# Mutating a minibinder against a Xanthomonadales HIT family protein

The target was a HIT family protein from Xanthomonadales: MSEFELDPRLAGDSVALADIGAIHVRAMVNAPWPWLVLIPCHPEAVELFDLPAALSAELWSLAYALGPILKREFGADKLNYGALGNVVSQLHLHVIARQVGDPGWPSPVWGRNEPELTPESAADRLLRLQHCLRLL

The starting design was an 80-residue minibinder: MRIKFHVDNGETVFEVEAELERVDDNLWKATAYVFDTRTGEEVLATIVLAIRDDERVLAVEVDGKLYFARLDDLRSEIEE

Folding the sequences together gives this model.
């Protein structure tokens, strides 16, 4: 039986925040939008239907619970949810807090070359994302 | 506030020791040289500690790139 192994490209582009049940949660850093990635720890999962039903429910229940917390913490006008996988095929669900007028609004964040956060803003961003997870 | 900490970026480990000054309610900052253990050289870094309740995050910027460390690693390395 293979064990779950996080894709190095996801690991390199993000910072680990927590494991909540069987869902590994990471923050995408150096981006102007608050951005979580939810990764179900199931070996060889590529598509949502590769997950056992219980794990799929775990994933979506977590995304559902995080939404209002992220929206309130960051004053978001919208959340964006997405599972693309064209570059990294390992299944991961994006949850992104958006505001009207943020960089690239109303376009999705993918493929954008936006300014990185200052160290102060980045530290604060990560701390606030960790706080959101503790409010679950 | 004085910290002593290691930051691993996958290619090297930076030894960070600095006296941080408060710059906001929840932020402490320093600009200081940190030691790159792979090259044996010091490099200039911006070091930021963010604190909220019991949670702590350290961000270290070197050459425009950010690295982070989490709460549990920080508790044993913070002096005052």
């Amino acid at each position: 039986m293979s064990e779950f192994e996080l894709d190095p490209r996801l690991a390199g582009d993000s910072v680990a925040l927590a494991d909540i049940g069987a869902i590994h949660v990471r923050a995408m850093v150096n981006a102007p939008w608050p951005w979580l990635v939810l990764i179900p720890c199931h070996p060889e999962a590529v598509e949502l239907f590769d997950l056992p039903a219980a794990l799929s429910a775990e994933l979506w229940s977590l995304a559902y619970a995080l939404g209002p917390i992220l929206k309130r913490e960051f004053g978001a006008d919208k959340l964006n949810y997405g599972a693309l996988g064209n570059v990294v095929s390992q299944l991961h669900l994006h949850v992104i807090a958006r505001q009207v007028g943020d960089p690239g609004w109303p376009s999705p964040v993918w493929g954008r070359n936006e300014p990185e956060l200052t160290p102060e803003s980045a530290a604060d961003r990560l701390l606030r994302l960790q706080h959101c997870l503790r409010l679950l | 506030m004085r910290i002593k900490f290691h930051v691993d970026n996958g290619e090297t480990v930076f030894e960070v020791e600095a006296e941080l000054e408060r710059v906001d309610d929840n932020l402490w900052k320093a600009t200081a040289y940190v030691f790159d253990t792979r090259t044996g050289e010091e490099v200039l870094a911006t070091i930021v500690l963010a604190i909220r309740d019991d949670e702590r995050v350290l961000a270290v910027e070197v050459d425009g790139k950010l690295y982070f460390a989490r709460l549990d690693d920080l508790r044993s390395e913070i002096e005052e």

All structures and binding changes here were computed by a model, and none was measured experimentally.

## The site

The binder laid its beta sheet along a target helix. At one end, binder Thr46, Val48, Glu61 and Leu66 surrounded target Pro119, and binder Lys29 paired with target Glu120. Midway, binder Ala50, Val57 and Ala59 covered the target's nonpolar Ala123, Leu126 and Leu127. At the far end, binder Glu55 formed a salt bridge with target Arg134. Binder Phe68 and Arg70 reached a neighboring target strand.

Each round mutated the baseline, meaning the best design so far.

## Round 1: D53N and F68E

D53N with F68E was computed to be strongly unfavorable, and both were discarded. The model could not place this variant reliably. Binder Asp53 had made no stable contact, whereas Phe68 had rested against target Val15, Val29, Ala122 and Leu126. Putting a carboxylate into that nonpolar patch was probably the greater cost.

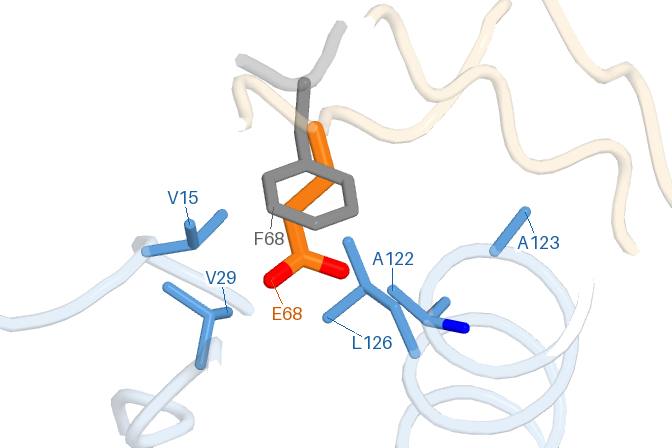
F68E is overlaid on the earlier pose near target Val15, Val29 and Leu126, with the old side chain gray, the new one orange and the target blue. Throughout, dashed lines are the polar contacts of just the one model drawn; some don't hold up in repeat predictions, and the text doesn't count them.

## Round 2: L27M and A59V

Predicted affinity increased with L27M and A59V, and both entered the baseline. Binder Met27 lay against target Glu120, which leucine had only grazed. Binder Val59 kept alanine's contact with target Ala123 and also reached Pro119. Either gain in packing could have helped, as could a new salt bridge from binder Asp53 to target Arg134, although binder Arg52 lost its bridge to target Glu73.

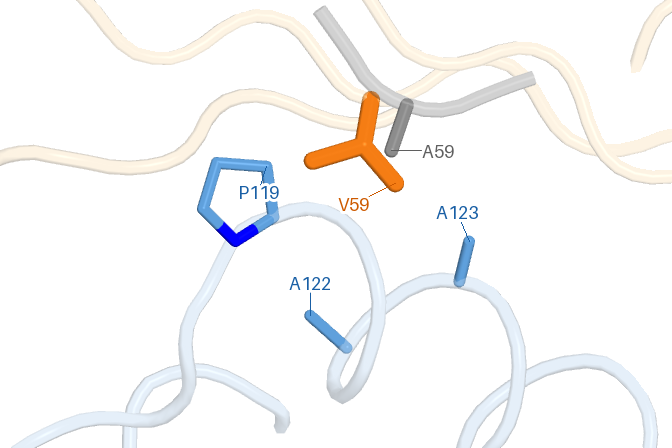
A59V is shown beside target Pro119, Ala122 and Ala123.

## Round 3: I51L and L66E

The I51L and L66E variant was inferior by the score and was dropped. Binder position 51 only brushed target Leu127 either way. Binder Glu66 lost leucine's contact with target Pro119, while binder Phe68 left target Val15 and Val29. New contacts from binder Tyr67 apparently did not compensate.

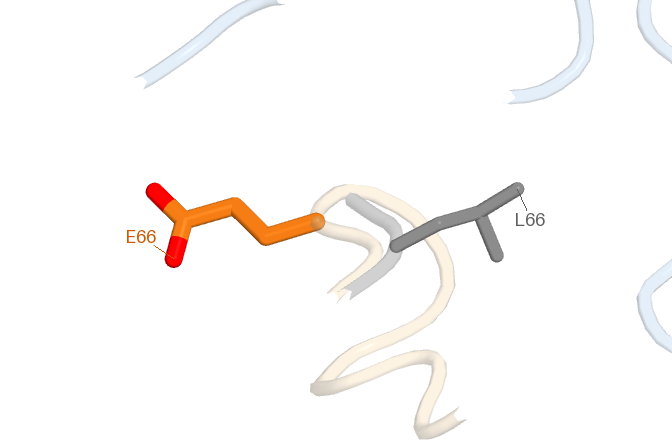
L66E is shown with the old binder overlaid on the new pose.

## Round 4: A50E and R52K

A50E and R52K made the design less likely to bind, by the model, so the baseline stood. Binder Glu50 still touched target Leu127 and hydrogen-bonded to the backbone of Asp124, but brought negative charge near that aspartate. Binder Lys52 largely lost arginine's packing against target Leu127 and His131. Repulsion and lost packing were both plausible causes.

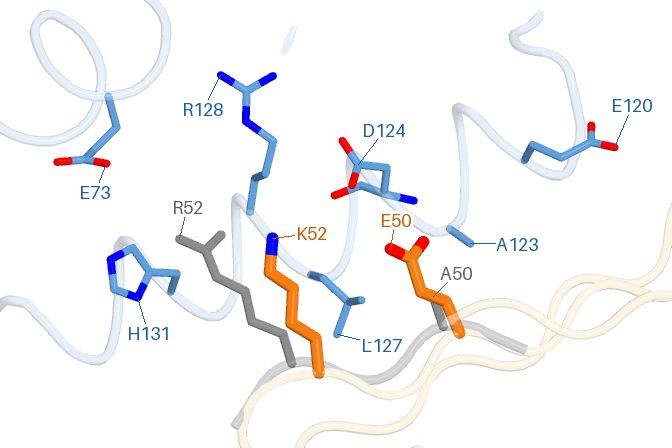
A50E and R52K are shown near target Asp124, Leu127 and His131.

## Round 5: T46L and V59L

With T46L and V59L, predicted affinity decreased sharply, and neither was kept. Binder Leu46 touched target Pro119 as threonine had, while binder Leu59 exchanged that proline for target Ala122. Farther along, contacts with target Gln130, His131 and Arg134 were lost, suggesting that the added bulk shifted the sheet.

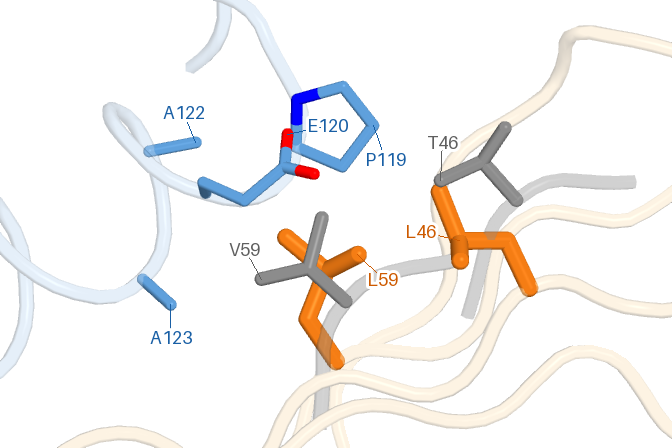
T46L and V59L are shown around target Pro119, Ala122 and Ala123.

## Round 6: N9F, E55D, R70L and L71N

Together, N9F, E55D, R70L and L71N were computed to be favorable, and all were carried forward. Binder Leu70 packed against target Leu17, replacing arginine's backbone hydrogen bond. The shorter binder Asp55 preserved the salt bridge to target Arg134. Binder Phe9 stayed off the interface, and Asn71 only skimmed it. The leucine pairing may have helped by burying nonpolar surface, but no mutation was tested alone.

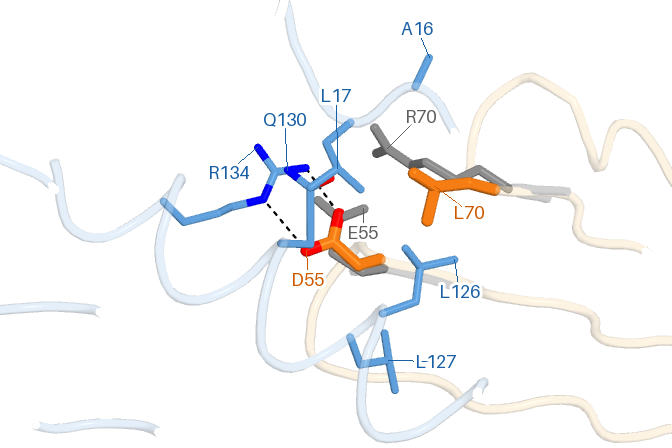
R70L and E55D are shown with target Leu17, Gln130 and Arg134.

## Round 7: A50P, K65F, L66F and F68Y

A50P, K65F, L66F and F68Y gave a design far inferior by the score, leaving the baseline unchanged. Binder Phe66 spread from target Pro119 onto Glu116, Thr118 and Ala122, while binder Tyr68 lost target Ala122. Binder Phe65 made no lasting contact. Binder Pro50 added target Ala123, but proline lacks a backbone NH and may have disturbed its strand.

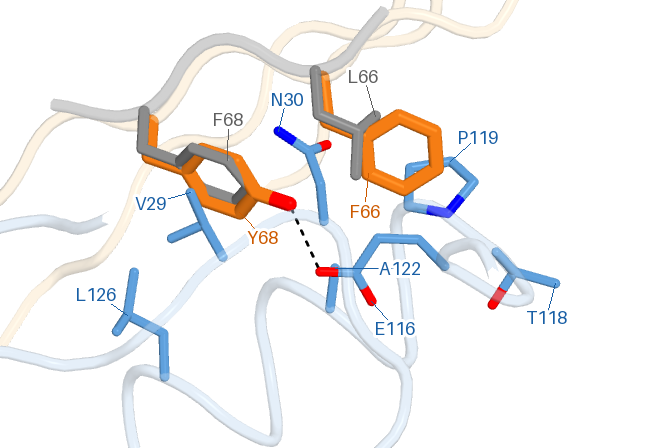
F68Y and L66F are shown among target Val29, Pro119, Ala122 and Leu126.

## Round 8: A50M and L66N

Predicted affinity decreased with A50M and L66N, which were set aside. Binder Met50 extended beyond target Leu127 to Ala123 and Asp124, while binder Arg52 lost its packing against target His131. Binder Asn66 traded contact with target Pro119 for a hydrogen bond to the Leu117 backbone. That trade may have been poor, since polar groups must shed water to pair.

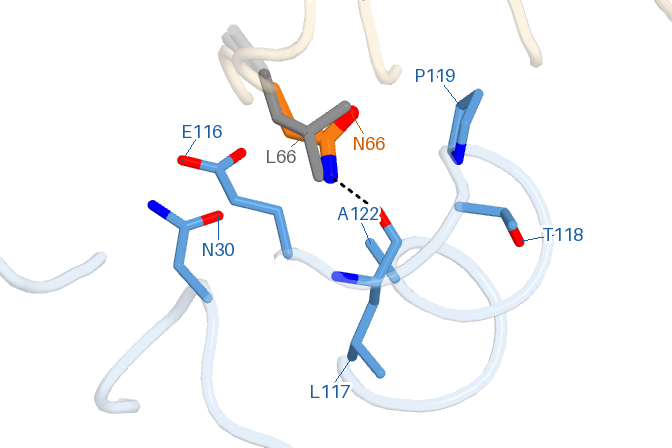
L66N is shown near target Leu117 and Pro119.

## Round 9: R52P and L66M

R52P with L66M was computed to be unfavorable and was not adopted. Binder Met66 retained target Pro119 and added Ala122. Binder Pro52 still met target Leu127 but lost arginine's packing and hydrogen bond with His131. That loss, or strain from proline in a strand, could explain the result.

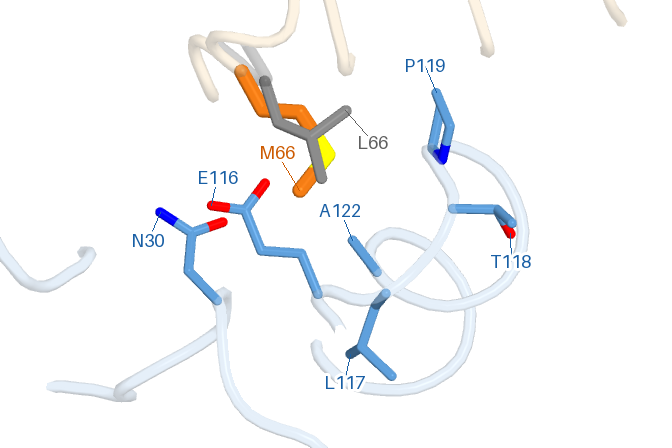
L66M is shown next to target Pro119 and Ala122.

## Round 10: A50V and L70K

By the model, A50V and L70K made binding less likely, and the baseline remained. Binder Val50 added contact with target Ala123. Binder Lys70 stayed against target Leu17 and hydrogen-bonded to the backbones of Ala16 and Leu17. These added contacts did not explain the decline.

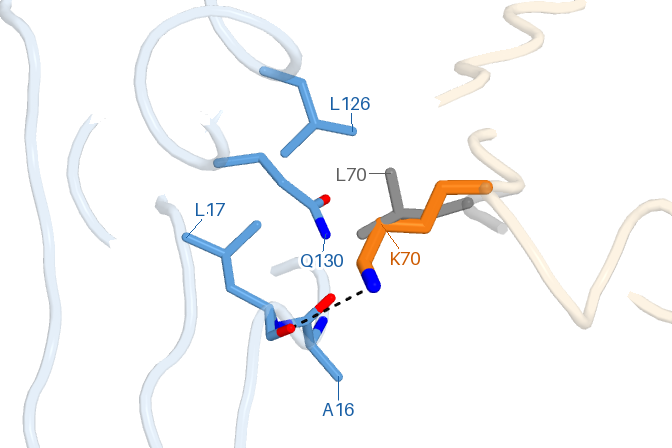
L70K is shown beside target Ala16 and Leu17.

## Round 11: V57T and L70F

The V57T and L70F design was inferior by the score and was discarded. Binder Phe70 reached beyond target Leu17 to Val15, Leu126 and Gln130. Binder Thr57 kept target Leu126 but lost Ala123 and Leu127. Replacing a valine methyl with a hydroxyl probably suited this hydrophobic stretch poorly.

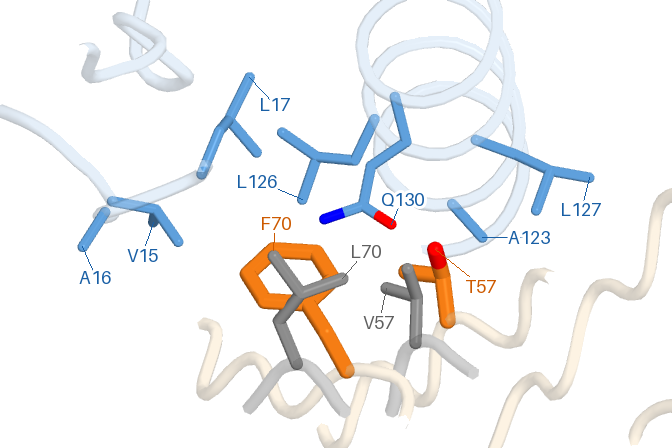
L70F and V57T are shown with target Leu17, Ala123, Leu126 and Leu127.

## Round 12: I51T and V57L

I51T and V57L produced a design superior by the score, which became the baseline. Binder Thr51 remained at the fringe of target Leu127. Binder Leu57 met target Ala123, Leu126 and Leu127 as valine had, perhaps filling the space more fully. Binder Asp53 also gained a hydrogen bond to target His131 and contact with Arg134, although binder Arg52 approached the similarly charged target Arg128.

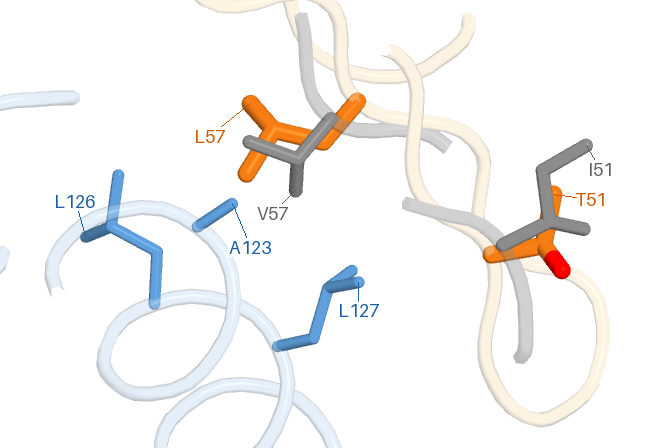
V57L and I51T are shown near target Ala123, Leu126 and Leu127.

## Round 13: M27I, V48E, L57H and N71T

M27I, V48E, L57H and N71T left the design much less likely to bind, by the model, and none was retained. No dependable pose emerged, so the new contacts were unknown. Binder Val48 had lain against target Pro119 and Glu120, where glutamate risked repulsion. Binder His57 put a polar ring where leucine had covered nonpolar surface. Either might have disrupted the interface, though the other two mutations could have contributed.

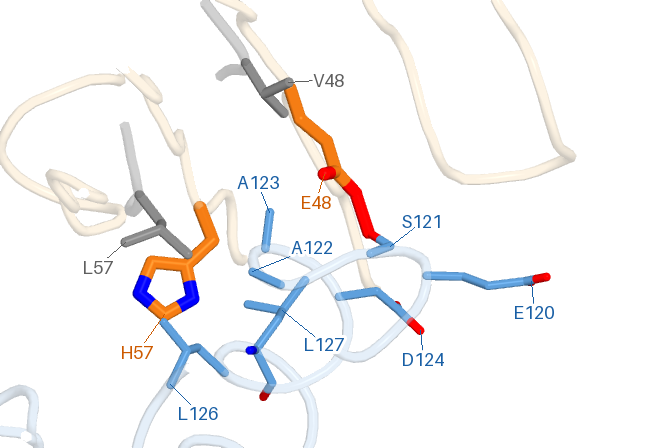
L57H and V48E are shown with target Glu120, Ala123, Leu126 and Leu127.

## Round 14: V59M, L66Y, F68L and L70A

V59M, L66Y, F68L and L70A were computed to be highly unfavorable as a set and were dropped. Binder Met59 added target Ala122 and Leu126, while binder Tyr66 left target Pro119 for Val29, Ala122 and the Leu117 backbone. Binder Leu68 touched only target Val15 and Leu17, and binder Ala70 no longer reached the latter. The enlarged side chains apparently could not replace the packing surrendered at positions 68 and 70.

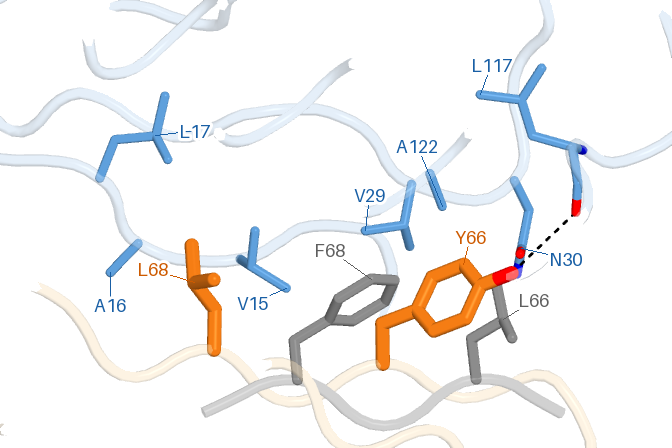
L66Y and F68L are shown among target Val15, Leu17, Val29 and Leu117.

## Round 15: T12K and F35Y

Predicted affinity was essentially unchanged by T12K and F35Y, so the baseline was kept. Neither binder position made a persistent target contact before or after, which fit the neutral result.

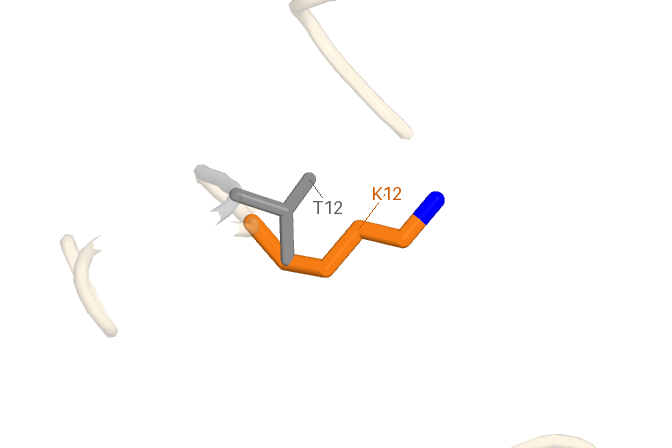
T12K is shown with no target residue close enough to draw.

## Round 16: D55Y and E61A

D55Y and E61A decreased predicted affinity greatly and were rejected. Binder Ala61 still touched target Pro119. Binder Tyr55 hydrogen-bonded to target Gln130 and Arg134 but lacked aspartate's salt bridge. Although binder Asp54 formed a bridge to that arginine instead, binder Asp53 lost target His131 and Arg134, and binder Leu70 lost target Leu17. The bulky ring may have unsettled this end of the interface.

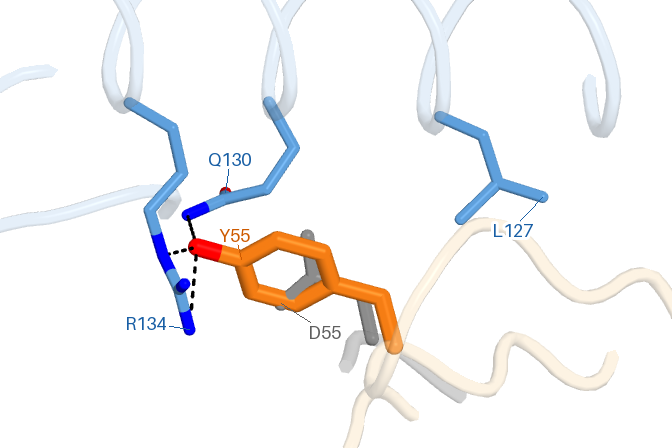
D55Y is shown beside target Leu127, Gln130 and Arg134.

## The final design

The best design came from round 12: MRIKFHVDFGETVFEVEAELERVDDNMWKATAYVFDTRTGEEVLATIVLATRDDDRLLVVEVDGKLYFALNDDLRSEIEE

It carried N9F, L27M, I51T, E55D, V57L, A59V, R70L and L71N. It was far superior to the start by the score, and its interface was predicted with confidence.

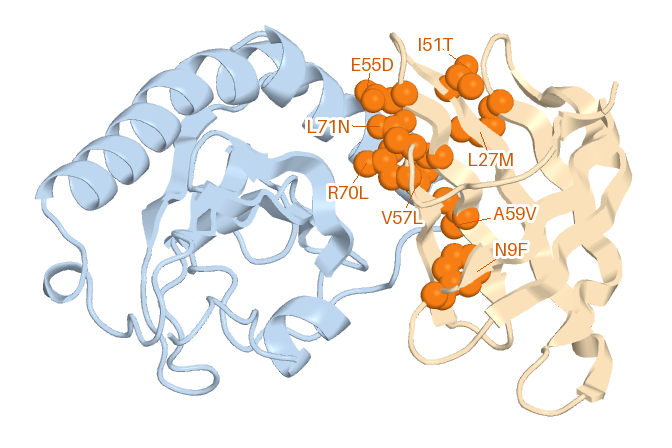
The final complex shows the target in pale blue, the binder in pale orange and the mutated side chains as orange spheres.

## What this target wants from a binder

Because mutations always came in groups, preferences at single positions are inferences. The predictions favored a nonpolar binder face with well-matched side chain sizes: Leu57 and Val59 on the target helix, Val48 and Leu66 around target Pro119, Phe68 between target Val15, Val29, Ala122 and Leu126, and Leu70 against target Leu17.

At the edges, the favored design had complementary charges, with binder Lys29, Arg52 and Asp55 pairing with target Glu120, Glu73 and Arg134, respectively. Binder Met27 added packing on target Glu120.

The predictions disfavored variants with polar or charged replacements on the nonpolar face, proline in a contacting strand, or tyrosine at binder position 55. They also disfavored every variant that replaced binder Ala50 or Leu66 or went larger than valine at position 59, even when new contacts appeared.